The target was a PadR family transcriptional regulator from Actinophytocola sp.

Target sequence: METSQLLKGVLDLAVLAVLRDEDGYGYDVLRRLRQAGLEEVGDASVYGTLRRLFNAGALTSYVVPSEEGPHRKYYGLNDTGRQRLAESGKTWRAFADTMDSLLGAAA

Starting nanobody, numbered sequentially along the chain: EVKLVESGGGLVQPGGSLRLSCAASGSTSSIELMGWYRQTPGKQRDLVADIFDDGDTVYGDSVKGRFTISRDNTKNTVYLQMNSLKPEDTAVYYCYGGLWSGKDYWGQGTQVTVSS

All structures and binding outcomes were computed, and none was measured.

## Variant 1: F52→E + D54→E

Both substitutions lay in CDR2 of the starting nanobody, which had no reliable pose from which to read contacts. The change was predicted to hurt binding. The variant also lacked a credible pose, leaving the decline unexplained, and the starting sequence remained the template.

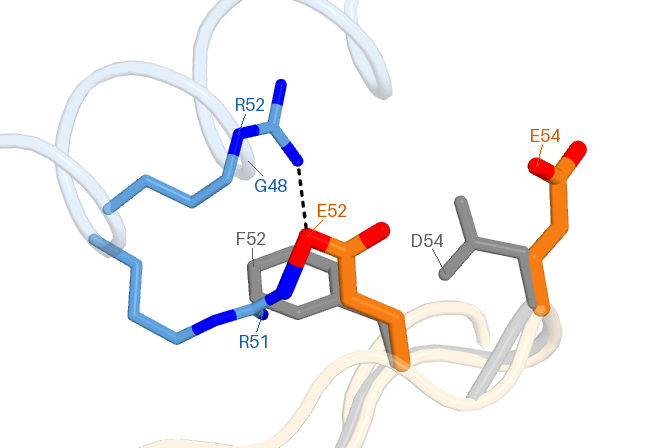
F52→E + D54→E near target G48, R51 and R52, with the old binder overlaid on the new pose (old side chains gray, new orange, target residues blue). In every panel, a dashed line is a polar contact in that particular model; the discussion ignores those that don't recur across predictions.

## Variant 2: W100→F + G102→D

These CDR3 residues likewise had no assignable contacts. Predicted recognition of the target was better, and the variant became the template. A defined pose emerged, with F100 against the target's G26, L30, D43, V46, Y47 and L50, while D102 rested on target Y27 and formed a salt bridge with R72. A phenyl ring on a largely nonpolar helical surface and a nearby charge pair plausibly anchored the loop, although their contributions could not be separated.

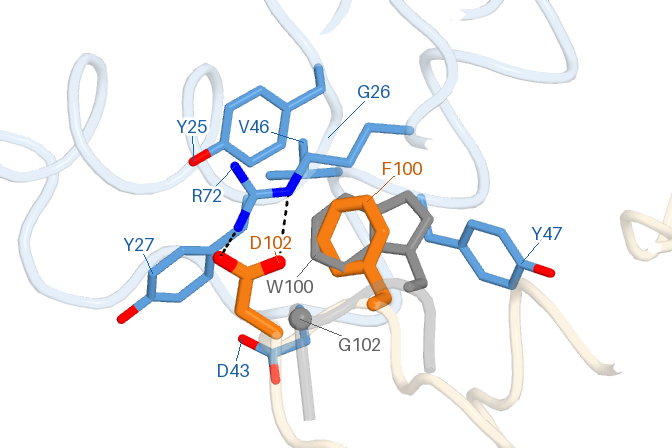
W100→F + G102→D with target Y25, G26, Y27, D43, V46, Y47 and R72.

## Variant 3: Y96→R + F100→Y

In CDR3, Y96 had lain against the target's loop residue P70, and F100 against the helical patch. According to the prediction, the variant bound far worse than the template, and no dependable pose remained. Arginine may have been a poor substitute for a ring against proline, or the added hydroxyl at 100 may have been costly to bury.

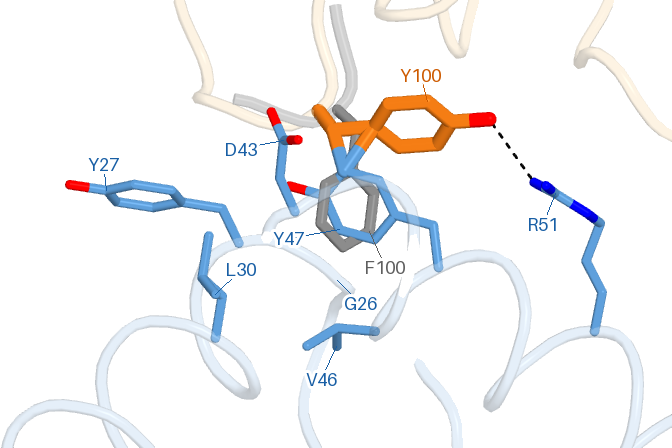
F100→Y with target G26, Y27, L30, D43, V46, Y47 and R51.

## Variant 4: D50→L + D102→E

D50 in CDR2 had hydrogen-bonded to target H71, and D102 had engaged target Y27 and R72. Carrying these substitutions, the modelled complex appeared far less stable than the template's, and its arrangement became uncertain. Leucine could not supply the hydrogen bond, while glutamate kept the charge but may have held it too far out.

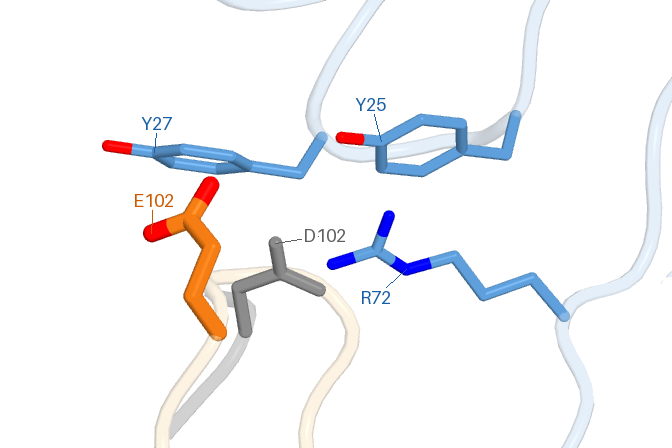
D102→E near target Y25, Y27 and R72, with the variant overlaid on the earlier pose.

## Variant 5: S101→Y + D102→W

S101 had only grazed the target's Y27 and D43, whereas D102 had paired with its R72. The change was predicted to hurt binding severely, and the nanobody could no longer be placed reliably. Adjacent aromatic residues may have crowded CDR3, besides removing the acid that faced the arginine.

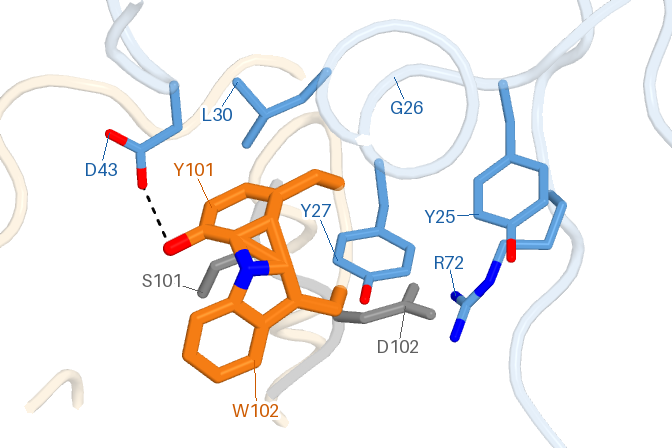
S101→Y + D102→W with target Y25, G26, Y27, L30, D43 and R72.

## Variant 6: D53→H + S101→L

D53 in CDR2 had packed against and hydrogen-bonded to target Y47, and formed a salt bridge with target R51. S101 had made only glancing contact. Predicted recognition was far poorer, with no trustworthy pose. Histidine gave up the negative charge, and leucine added bulk where the preceding variant had also enlarged serine; either could have been responsible.

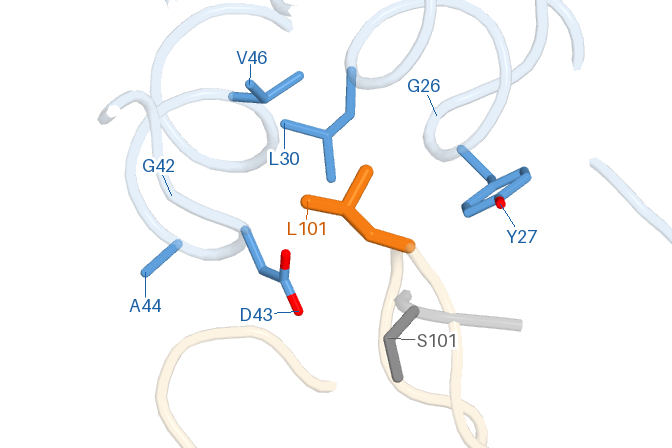
S101→L with target G26, Y27, L30, G42, D43, A44 and V46.

## Variant 7: S30→I + V58→N

S30 in CDR1 had made no consistent contact, and V58 in CDR2 had leaned on target H71. The variant was predicted to bind better than the template, and replaced it. I30 reached the target's Y47, while N58 retained the contact with H71. The added nonpolar packing on an aromatic ring was a plausible source of the gain, though a more polar neighbor might also have suited the histidine.

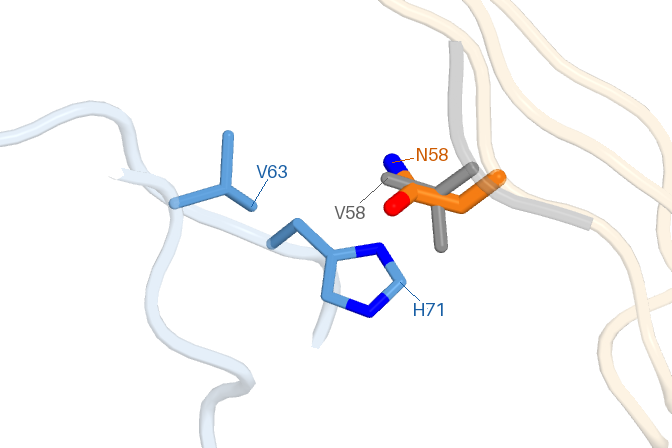
V58→N with target V63 and H71.

## Variant 8: F100→W + D102→G

These substitutions restored the starting residues where F100 had occupied the helical patch and D102 had met target Y27 and R72. The modelled complex appeared far less stable, although a pose persisted. W100 gained target Y27 and L30 but lost L50, binder S101 settled against Y27, and G102 merely brushed R72. The broader reach of the indole apparently did not compensate for an altered fit, the missing salt bridge, or both.

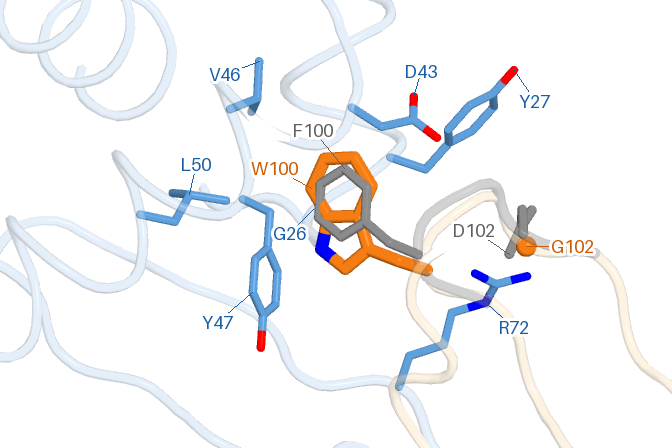
F100→W + D102→G with target G26, Y27, D43, V46, Y47, L50 and R72.

## Variant 9: I30→V + F100→L

Both I30 and F100 had packed against the target's Y47, the latter as part of the wider patch. The change was predicted to weaken binding greatly and left no convincing pose. Each replacement was nonpolar but smaller, suggesting that this surface called for sufficient reach and the appropriate shape as well as hydrophobicity.

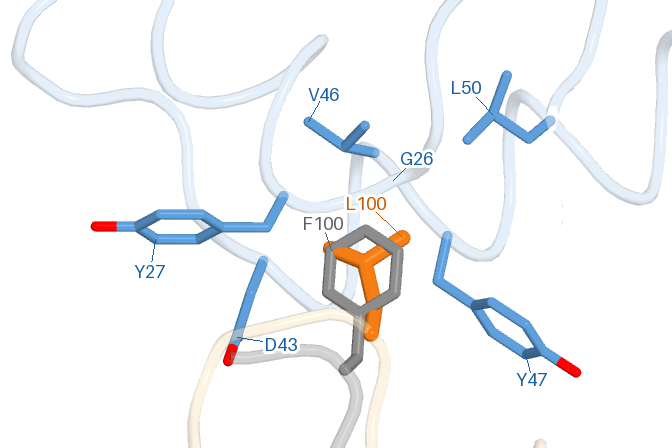
F100→L with target G26, Y27, D43, V46, Y47 and L50.

## Variant 10: S29→T + Y96→K

S29 in CDR1 had just touched target D43, and Y96 had rested on target P70. Predicted recognition was far poorer, and the pose was unresolved. As in variant 3, a flexible cation had replaced a ring beside proline, which pointed to position 96, although an effect of threonine could not be excluded.

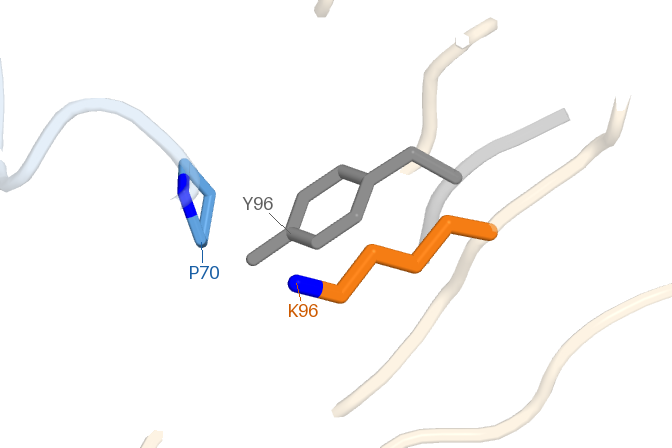
Y96→K with target P70.

## Variant 11: F52→N + D54→M

F52 had packed against the target's V63, H71, R72 and K73, on its strands and adjoining loop, and D54 had formed a salt bridge with K73. According to the prediction, the variant bound far worse than the template, without a settled pose. The pair probably sacrificed both a broad packing surface and the charge complementing the lysine.

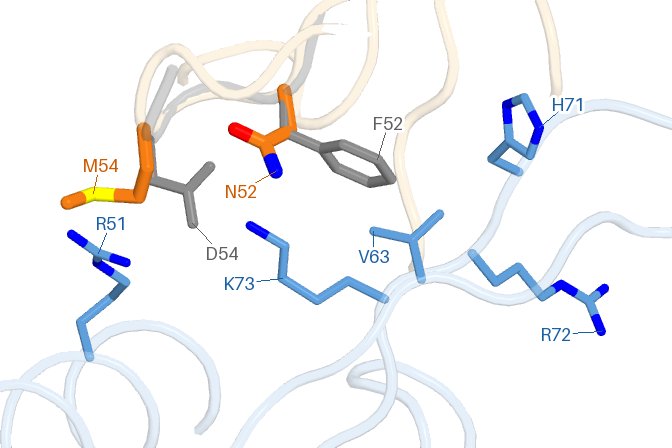
F52→N + D54→M near target R51, V63, H71, R72 and K73, with the variant overlaid on the earlier pose.

## Variant 12: F52→E + F100→N

F52 had covered the target's strand surface and F100 its helical patch. With these substitutions, the modelled complex appeared far less stable and had no reliable geometry. Polar side chains presumably could not reproduce the packing of the rings, even though glutamate was opposite in charge to target R72 and K73.

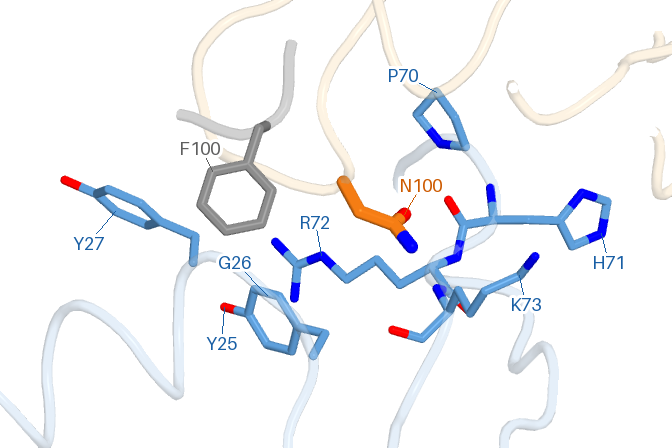
F100→N near target Y25, G26, Y27, P70, H71, R72 and K73, with the variant overlaid on the earlier pose.

## Variant 13: S29→G + G98→R

S29 had skimmed target D43, and G98 in CDR3 had lacked a steady partner. The change was predicted to help binding, and the variant became the template. G29 made no lasting contact, but R98 hydrogen-bonded to the backbone of target H71, despite lying near the like-charged R72. Binder I30 also gained target A44, while binder L33 lost H71. The new hydrogen bond, or a CDR1 adjustment permitted by glycine, may have outweighed the repulsion.

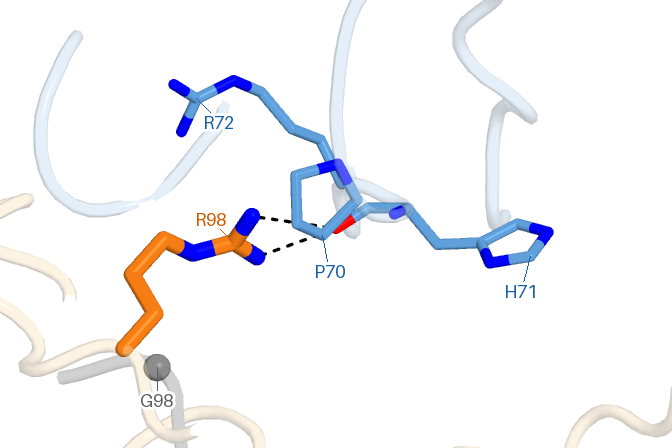
G98→R with target P70, H71 and R72.

## Variant 14: F100→Y + D102→P

F100 had contacted target G26, D43, V46, Y47 and L50, and D102 target Y27 and R72. Predicted recognition was far poorer. Y100 kept the patch except for L50, and P102 still touched Y27 but formed no salt bridge. As in variant 8, the loss of both the L50 contact and the charge pair accompanied a large decline, so neither could be singled out.

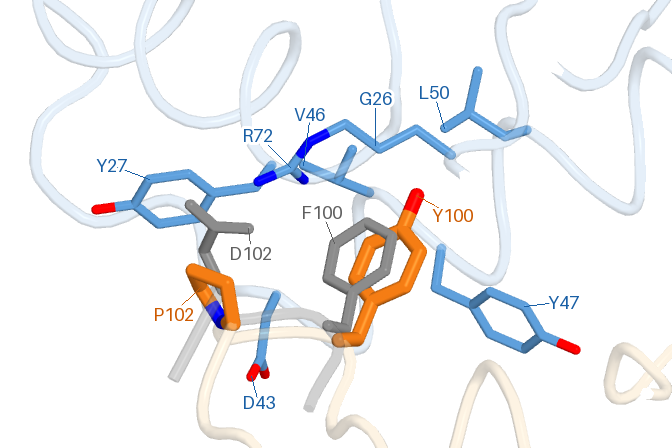
F100→Y + D102→P with target G26, Y27, D43, V46, Y47, L50 and R72.

## Variant 15: D54→S + Y96→F

D54 had paired with target K73, and Y96 had lain on target P70. The variant was predicted to bind worse than the template. S54 hydrogen-bonded to K73, F96 preserved the proline contact, and binder R98 gained a hydrogen bond to the P70 backbone. A neutral hydroxyl was probably a weaker partner for lysine than a carboxylate, although removing the tyrosine hydroxyl may also have mattered.

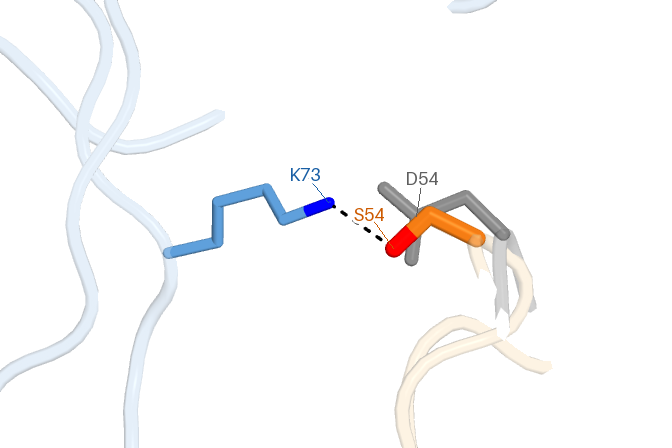
D54→S with target K73.

## Variant 16: E32→M + F52→L

E32 in CDR1 had lightly touched target G26, while F52 had spanned target V63, H71, R72 and K73. The modelled complex appeared far less stable, and no clear pose survived. Together with the earlier replacements of F52, this suggested that a flat ring suited the site better than either polar or branched aliphatic groups, though E32 might also have contributed.

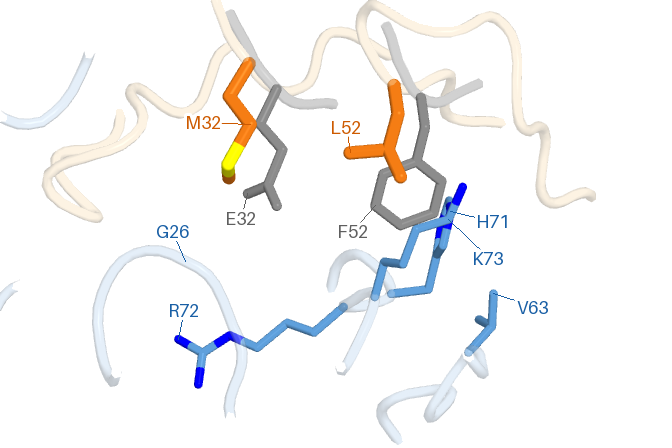
E32→M + F52→L with target G26, V63, H71, R72 and K73.

## Variant 17: D50→Y + F100→W

D50 had hydrogen-bonded to target H71, and F100 had sat on the helical patch. The change was predicted to hurt binding badly. Y50 kept a hydrogen bond to H71 and packed against it, but W100 lost target V46, binder I30 lost A44, and binder N58 lost H71. The larger side chains may have displaced their neighbors, even with the D102 residue retained.

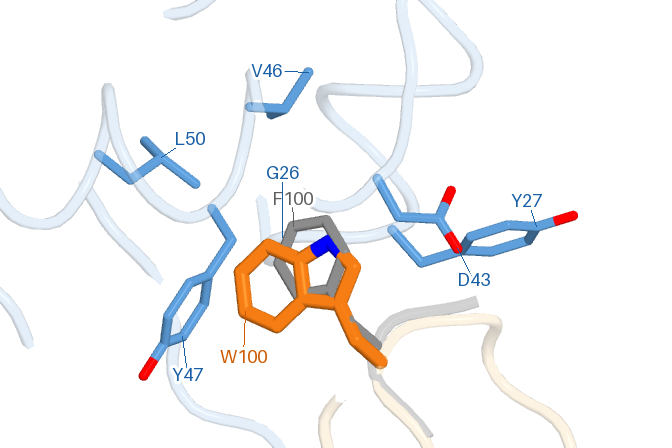
F100→W with target G26, Y27, D43, V46, Y47 and L50.

## The final design and the target's preferences

Variant 13 was the best overall, carrying S29→G + S30→I + V58→N + G98→R + W100→F + G102→D. It was predicted to bind far better than the starting nanobody, with moderate confidence in the modelled interface.

Final sequence: EVKLVESGGGLVQPGGSLRLSCAASGSTGIIELMGWYRQTPGKQRDLVADIFDDGDTNYGDSVKGRFTISRDNTKNTVYLQMNSLKPEDTAVYYCYGRLFSDKDYWGQGTQVTVSS

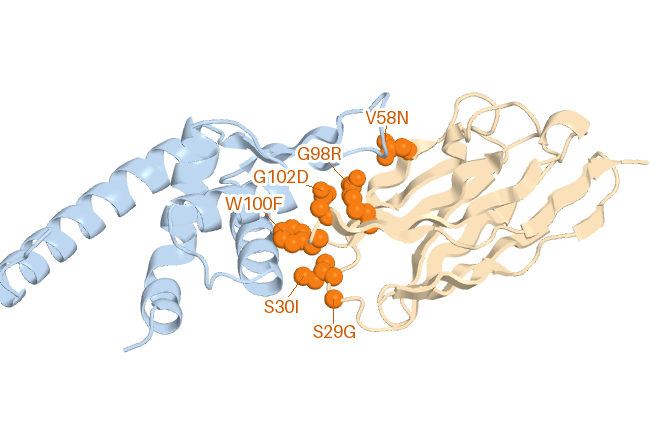
The final complex, with the target pale blue, the binder pale orange and side chains differing from the start as orange spheres.

The predictions favored a phenylalanine on each of two target surfaces: binder F100 on the helical patch of G26, D43, V46, Y47 and L50, and binder F52 across V63, H71, R72 and K73. Nonpolar I30 extended the packing to target A44 and Y47, and an aromatic ring at binder position 96 suited target P70.

Around these residues, the predictions favored short acidic side chains, with binder D102 facing target R72, D54 and the unvaried D56 facing K73, D50 hydrogen-bonding to H71, and D53 to Y47. Binder N58 rested on target H71, and R98 reached its backbone.

The changes to avoid appeared to be larger, smaller or more polar residues at binder position 100, loss of the ring at 52, cations at 96, bulk at 101, and removal or lengthening of the aspartates. Because every substitution was tested with a partner, these preferences remained inferences from paired changes.